# A helical minibinder against an Aliamphritea gamma-glutamylcyclotransferase family protein

The binder covers a surface built mainly from β-strands, with a loop and the edges of two helices at its rim. The target is a gamma-glutamylcyclotransferase family protein from Aliamphritea, possibly a single domain of it, and the binder is an 89-residue helical miniprotein. All structures and outcomes here are computed rather than measured, with each mutation's effect inferred from the modelled interface.

Target sequence: MSTNIFVYGVLQYDELVQQLTGNTFQKVSAELLNHQRLTLHMEGWSDLGVVIPSPDSLVQGTILLEVDDAALAVLDDFEEADTGLYMRKLAIIRLENGQEAQVSVYAGTQKAREHLDGEWDEQAFVSKHYATYKDEIIPKFLKERALRLAEQSDAEE

Starting binder: MTEEEAFDALIEILGDSEALVDLITAALEQAKTSAEKQEVWDIFWRAFERIAEEEGPEYSGEEKFQVEMDRISTASWDRYEERKRAREQ

Backbone model:
């Protein structure tokens, strides 16, 4: 089983996806239709990009092709690390050849909308926050996830 | 399909995935533009969020619920595409 995922923020970076899932995926450029990408201002998760519906707006990004179930579980857990922030939904994208398709996307929930202000500034994220995600946030997330999964396995015995 | 109709359908026909697939497929078939198709998904997704807020813990944020809705959403799109291809030859 595999899923195609449109990514537009932290998951755009192969280094971070490799760190989270142990793999990289083939990528195709695409536009997310009828959405806009705003900046999240929330303690612990500041300066993330979040898409929300916006008629006639476009978000540039890429599709991660054929993300396997194991990788998807890690990405779902990562996107849900601050509960209620993102929800994975289906969305219509447009490929470079003009063809429309349906893919999964992590989109902002109503809870996240309360913390959104201004268009997302990718360069600011990279200069200010990328190293913290790579060196601190993702490693901590993975360690805590591994502990949680070990506890679940013990409880199911 | 309105947001209230989607909410009522989700509450009433959870556990009957074929009924949900038929509902969503029909809505996608009525949509004529990419914006209208996106609205179908956005209405369905907002109904999900509303269930989490209004119906309490037994519905909200459950991993099993998300997995089931992924299956239903995928099946609906596949059925829509299959019928579209059959109509266009």
């Amino acid at each position: 089983m595999s899923t195609n995922i449109f990514v537009y923020g932290v998951l755009q970076y192969d280094e971070l996806v490799q760190q989270l899932t142990g793999n990289t995926f083939q990528k195709v450029s695409a536009e997310l239709l009828n959405h806009q990408r705003l900046t999240l201002h929330m303690e612990g998760w500041s300066d993330l990009g979040v898409v929300i519906p916006s008629p006639d707006s476009l978000v540039q990004g890429t599709i991660l092709l054929e993300v396997d179930d194991a990788a998807l579980a890690v990405l779902d857990d990562f996107e849900e690390a601050d509960t209620g922030l993102y929800m994975r939904k289906l969305a219509i994208i447009r490929l470079e050849n003009g063809q429309e398709a349906q893919v999964s996307v992590y989109a902002g929930t109503q809870k996240a909308r309360e913390h959104l202000d201004g268009e997302w500034d990718e360069q600011a994220f990279v200069s200010k926050h990328y190293a913290t995600y790579k060196d601190e946030i993702i490693p901590k997330f993975l360690k805590e996830r591994a502990l949680r999964l070990a506890e679940q396995s013990d409880a199911e015995e | 399909m309105t947001e209230e109709e989607a909410f009522d359908a989700l509450i009433e026909i959870l556990g009957d995935s074929e009924a949900l697939v038929d509902l969503i497929t029909a809505a996608l078939e009525q949509a004529k533009t990419s914006a209208e198709k996106q609205e179908v998904w956005d209405i369905f997704w907002r109904a999900f969020e509303r269930i989490a807020e209004e119906e309490g813990p037994e519905y909200s944020g459950e991993e099993k619920f998300q997995v089931e809705m992924d299956r239903i959403s995928t099946a609906s799109w596949d059925r829509y595409e299959e019928r579209k291809r059959a109509r266009e030859q």

The center of the site is the target strand from M87 to I92, which mixes hydrophobic side chains with the basic R88 and K89. Binder helix 3 lies along it, with K37 against target I92, W41 against L90, and W45 and F48 against M87. From helix 4, binder W77 rests on target I92 and Q102.

Each variant is built on the best design so far, called the baseline, and compared with it. All mutations are in the binder.

## I72V

I72 sits in helix 4 and has no lasting contact with the target. The I72V variant is predicted to bind about as well as the starting design.

Valine, one methylene smaller, also stays clear of the target. Binder Q66 picks up a contact with target R88, without evident benefit. The baseline is unchanged.

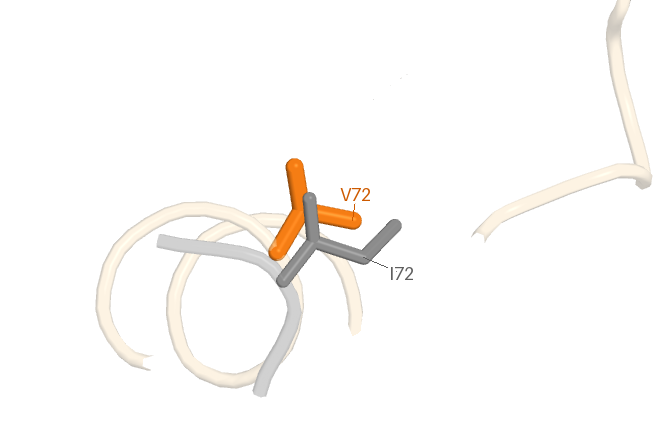
Binder mutation I72V, with the old side chain in gray and the new one in orange; target residues, blue in these close-ups, are too distant to appear here. Each close-up shows one of several predicted models, with close polar atoms joined by dashes; the description keeps to bonds found in a majority of the models.

## E55L

E55 belongs to helix 3 but does not engage the target. With E55L, the binder is a comparable hit to the baseline in the prediction.

Leucine finds no partner either, which probably explains why trading a charge for a hydrophobic group matters so little. Elsewhere, binder W41 comes to rest against target Q102. The mutation is not kept.

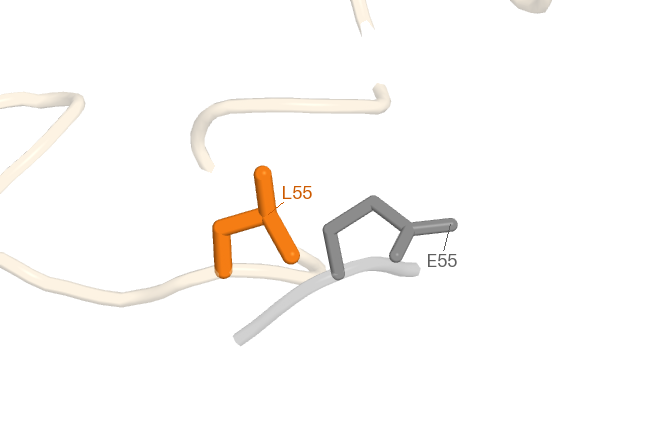
Binder mutation E55L, with no target residue near enough to draw.

## Q38R

Q38, in helix 3, lies against target H35 and A91 and hydrogen bonds to the backbone of target I92. Q38R leaves the binder's predicted hold on the target looser.

The variant cannot be placed with confidence, so arginine's contacts are unknown. A glutamine amide can both donate and accept hydrogen bonds at a strand edge, whereas the longer, charged arginine only donates and probably fits this spot poorly. Q38 stays.

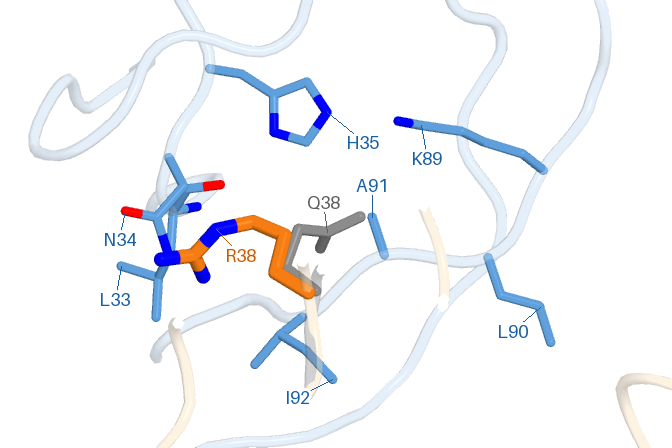
Q38R laid onto the baseline's pose, near target N34, H35, A91 and I92.

## F7Y/D70A/S73G

F7, in helix 1, is away from the interface. In helix 4, D70 forms a salt bridge with target R88, and S73 sits against target L90. The F7Y/D70A/S73G variant is predicted to bind the target better.

Y7 makes no steady contact, A70 only grazes target R88 and L90, and G73 just brushes L90. The salt bridge is evidently dispensable in this combination. Smaller side chains may let helix 4 settle closer to the strand, though no single mutation can be credited. All three enter the baseline.

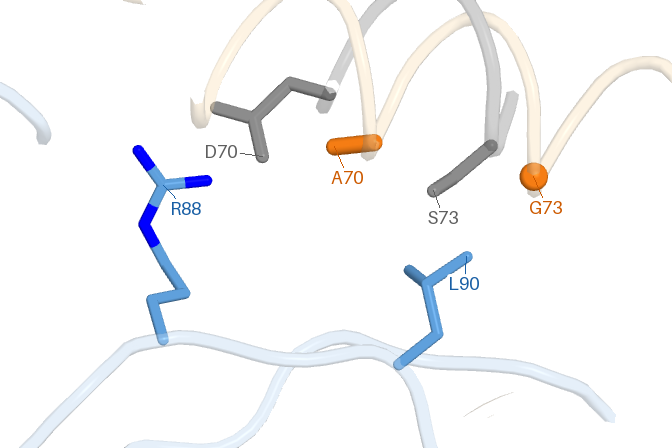
D70A and S73G beside target R88 and L90.

## S34E/Q38N/E49N

These positions span helix 3. S34 hydrogen bonds to target N34, and Q38 now bonds to the backbone of both target L90 and I92. E49 lies against target M87, T109 and Q110, with a hydrogen bond to the Q110 backbone. With S34E/Q38N/E49N, the binder is predicted to be a far weaker hit.

No reliable pose emerges. Asparagine is shorter than either residue it replaces and may fall short of the target backbone, while glutamate may crowd target N34. The causes cannot be separated, and all three mutations are dropped.

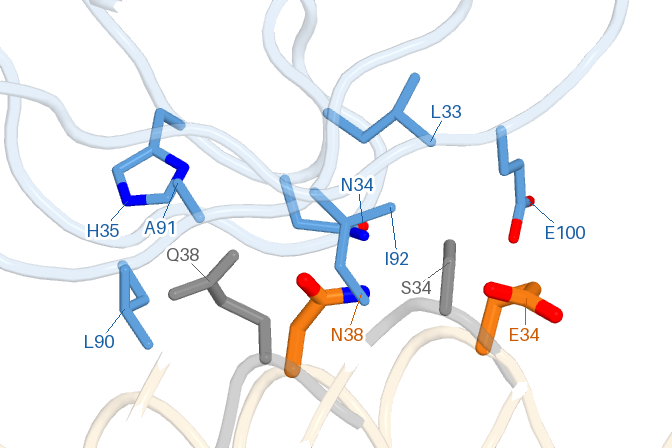
Q38N and S34E laid onto the baseline's pose, near target N34, H35, L90 and I92.

## I13G/E49Q

I13 is in a binder loop, out of contact with the target. E49 touches target M87, T109 and Q110 and bonds to the Q110 backbone. I13G/E49Q tightens the modelled hold on the target.

Q49 keeps the contacts with target M87 and T109 but loses those with Q110, and G13 touches nothing. These contacts do not explain the gain, and this comparison alone cannot assign it to either mutation. Both are carried forward.

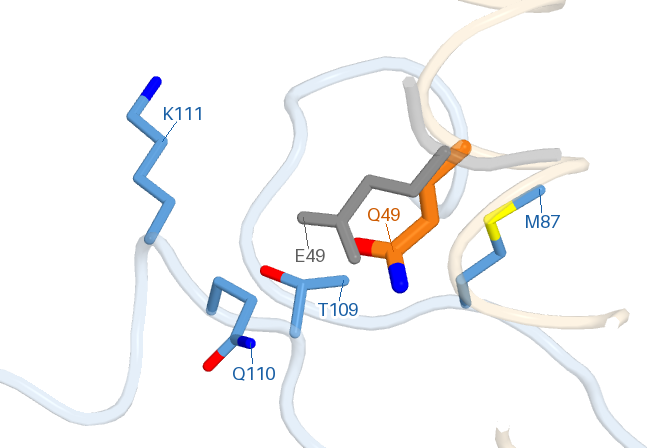
E49Q beside target M87, T109 and Q110.

## D42N

D42, in the middle of helix 3, forms a salt bridge with target K89. The D42N variant is predicted to bind the target far worse.

Its position on the target becomes uncertain. Asparagine has nearly the shape of aspartate but no charge, so the likely cause is the loss of the ion pair with K89. D42 is retained.

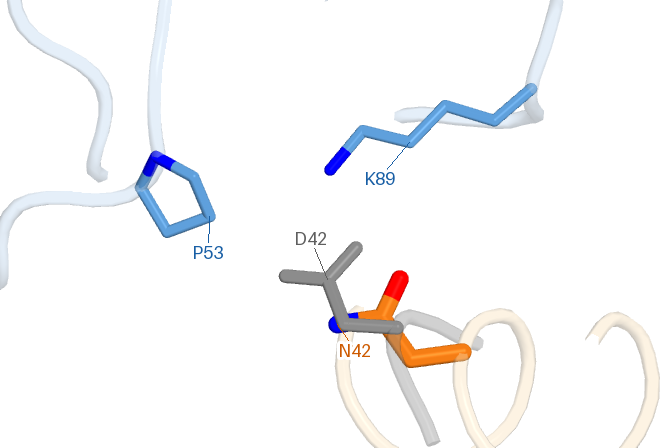
D42N with target K89 and P53.

## R46F/Q66N/T74D

R46, in helix 3, has no steady partner. In helix 4, Q66 lightly touches target D76, M87 and R88, and T74 skims target L90 and Q102. With R46F/Q66N/T74D, the binder is computed to be a comparable hit to the baseline.

F46 lies against target R113, D74 hydrogen bonds to target Q102, and N66 grazes target E80 and R88. Binder A35 also meets target N34. These peripheral contacts may be worth little, or gains and losses may cancel. None of the mutations is kept.

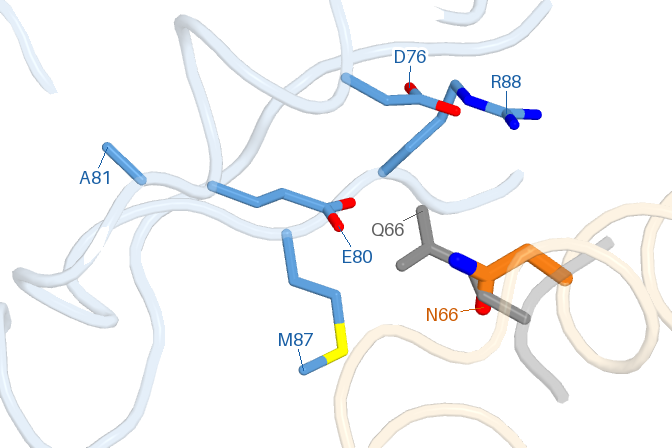
Q66N among target D76, E80, M87 and R88.

## K37M/D42N

K37, in helix 3, rests on target I92, and D42 pairs with target K89. K37M/D42N leaves the predicted hold far looser.

There is no dependable pose to inspect. Methionine could in principle supply the same hydrophobic contact as the lysine stem, but it does not rescue D42N. Since D42N alone has a similarly large effect, little can be learned about K37M. The baseline stands.

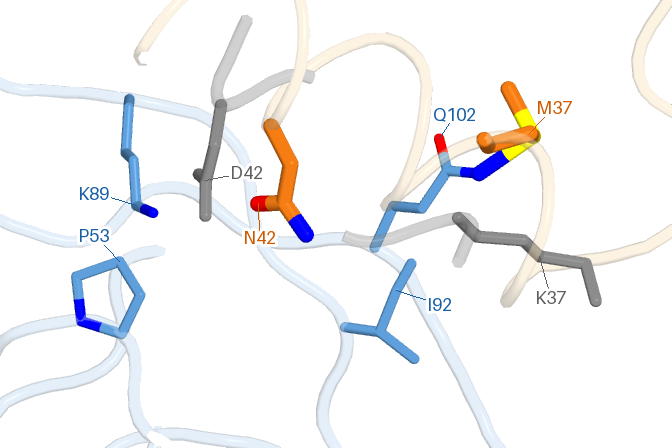
D42N and K37M with target K89, I92 and Q102.

## Q38Y

Q38 fits against target H35 and A91 while bonding to the backbone of target L90 and I92. The Q38Y variant is expected to bind the target far worse.

The model finds no convincing placement. A rigid aromatic ring cannot reproduce the amide's hydrogen bonds and is probably too bulky for the space. Glutamine remains.

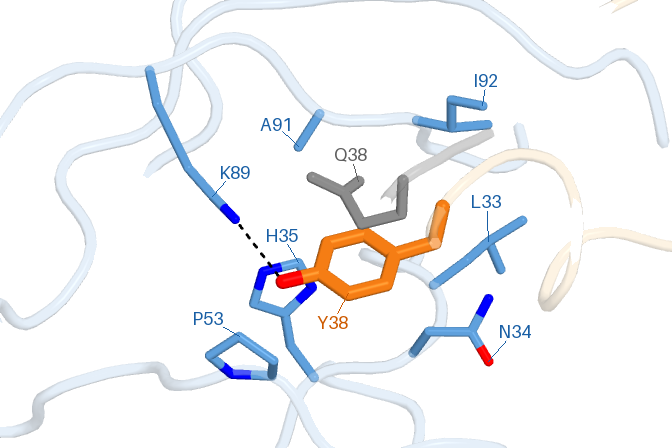
Q38Y near target H35, K89, A91 and I92.

## Q49E

Q49 lies against target M87 and T109, and this mutation restores the starting glutamate. With Q49E, the binder is a stronger predicted hit than the baseline.

E49 itself only brushes target T109 and Q110. Elsewhere, binder K37 gains a salt bridge with target E100 and binder W41 reaches target I92, which suggests a small shift of helix 3. Q49E is adopted.

The new baseline differs from the F7Y/D70A/S73G design only by I13G. The earlier gain from I13G/E49Q therefore appears to come from the loop glycine, perhaps through an effect on the binder's own shape.

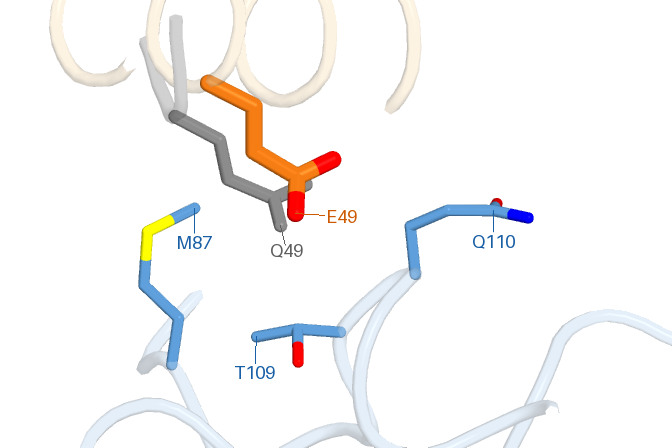
Q49E beside target M87, T109 and Q110.

## K64A

K64, in helix 4, makes no persistent contact with the target. K64A leaves the computed hold tighter.

A64 does not touch the target either, but contacts shift along helix 3. Binder W41 gives up target I92 and hydrogen bonds to Q102, binder W45 bonds to the backbone of target R88, and binder A35 meets target N34. The effect is presumably indirect: alanine favors helices and may alter how the bundle sits. K64A joins the baseline.

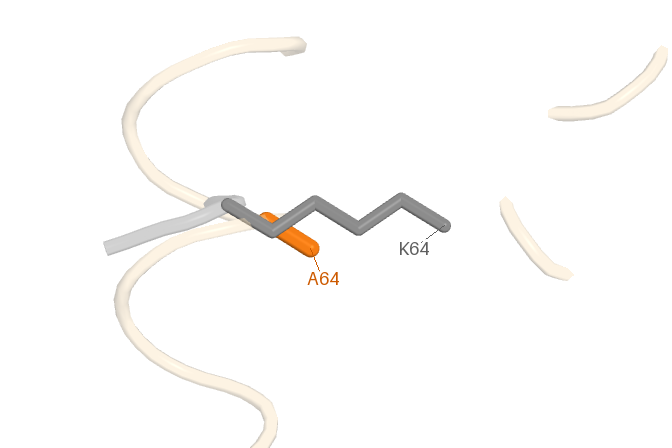
Binder mutation K64A, with no target residue close enough to show.

## Q38Y with K64A in place

In the current baseline, Q38 still touches target H35 and A91 and bonds to the backbone of target L90 and I92. The Q38Y variant is predicted to bind far worse here.

Once more the pose is unresolved. The gains made elsewhere do not compensate, which supports a specific need for glutamine's size and hydrogen bonding. The mutation is discarded.

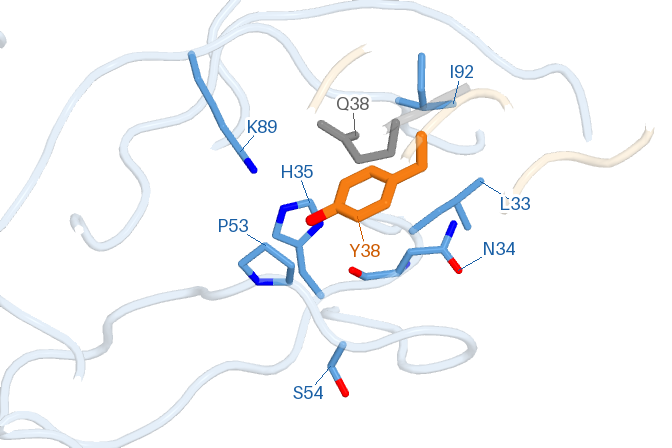
Q38Y laid onto the baseline's pose, near target H35, K89 and I92.

## K37E/E49N

K37 lies on target I92 and forms a salt bridge with target E100, while E49 bonds to the backbone of target Q110. With K37E/E49N, the binder is a far weaker hit in the prediction.

It has no trustworthy pose. Glutamate at 37 would turn attraction to E100 into repulsion, and asparagine at 49 may be too short to reach Q110. Both variants containing E49N fare badly, but neither isolates it. The baseline keeps K37 and E49.

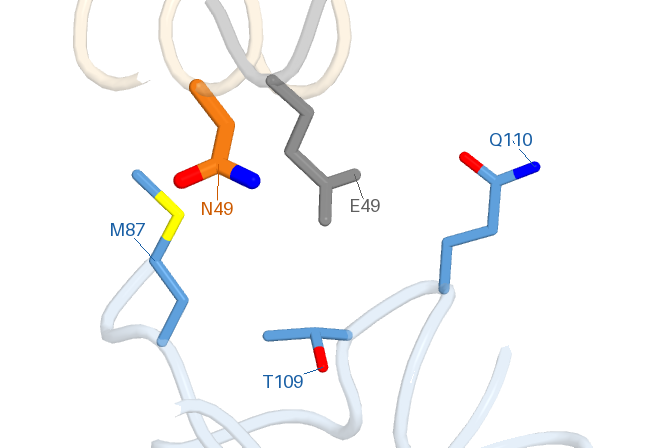
E49N laid onto the baseline's pose, near target M87, T109 and Q110.

## E62R/E81N

Both positions are in helix 4. E62 rests on target M87, close to the like charge of target E80, and E81 only grazes target E100. E62R/E81N loosens the predicted hold.

R62 keeps the M87 contact but forms no salt bridge with E80, and N81 has no steady partner. Removing acids from beside target acids might seem helpful, so the contacts do not account for the loss. Neither mutation is kept.

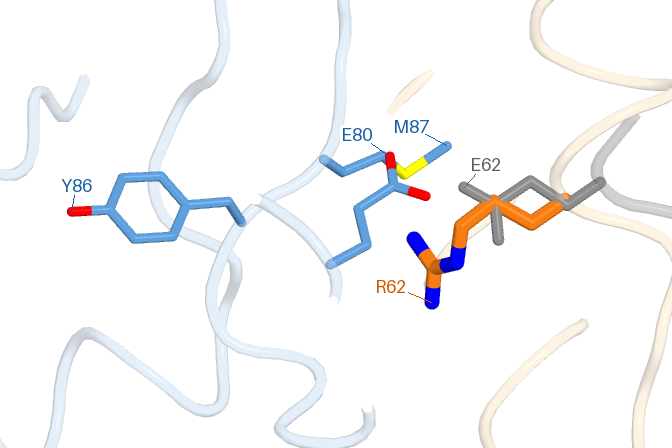
E62R with target E80, Y86 and M87.

## The resulting design

The best design is the baseline established by K64A, which carries F7Y/I13G/K64A/D70A/S73G relative to the start. Its modelled interface is confident, and it is predicted to bind far better than the starting binder.

Final binder: MTEEEAYDALIEGLGDSEALVDLITAALEQAKTSAEKQEVWDIFWRAFERIAEEEGPEYSGEEAFQVEMARIGTASWDRYEERKRAREQ

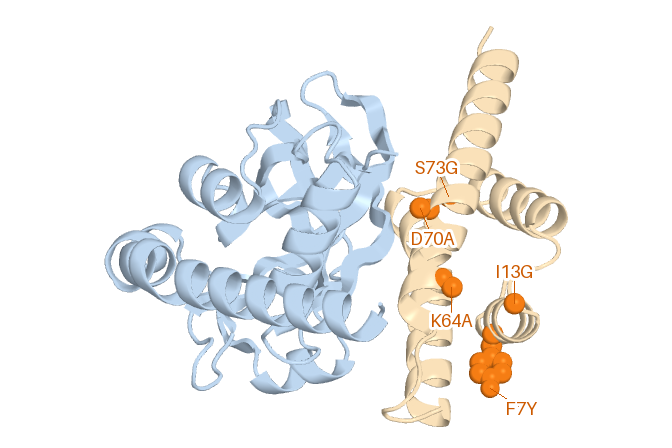
The final complex, with the target in pale blue, the binder in pale orange and side chains that differ from the start as orange spheres.

## What the target wants from a binder

The predictions favor a helix laid along the target's M87–I92 strand and anchored by precise polar contacts. The clearest requirements are glutamine at binder position 38, bonding to the backbone of target L90 and I92, and a negative charge at 42, facing target K89. Glutamate is preferred to glutamine at 49, near the target Q110 backbone. Lysine at 37 suits both target I92 and E100, although it is never changed alone.

Aromatic binder residues cover the hydrophobic surface: W41 on target L90, W45 on M87 and L90, F48 and F65 on M87, and W77 on I92 and A101. None is mutated, so their importance is inferred from the structure.

On helix 4, the predictions favor small residues at 70 and 73, tested only together with F7Y, and in the final model the G73 backbone bonds to target Q102. Away from the interface, they favor alanine at 64 and glycine at 13.

The changes to avoid are arginine or tyrosine at 38 and loss of the charge at 42. S34E/Q38N/E49N, K37E/E49N and E62R/E81N are also disfavored as combinations.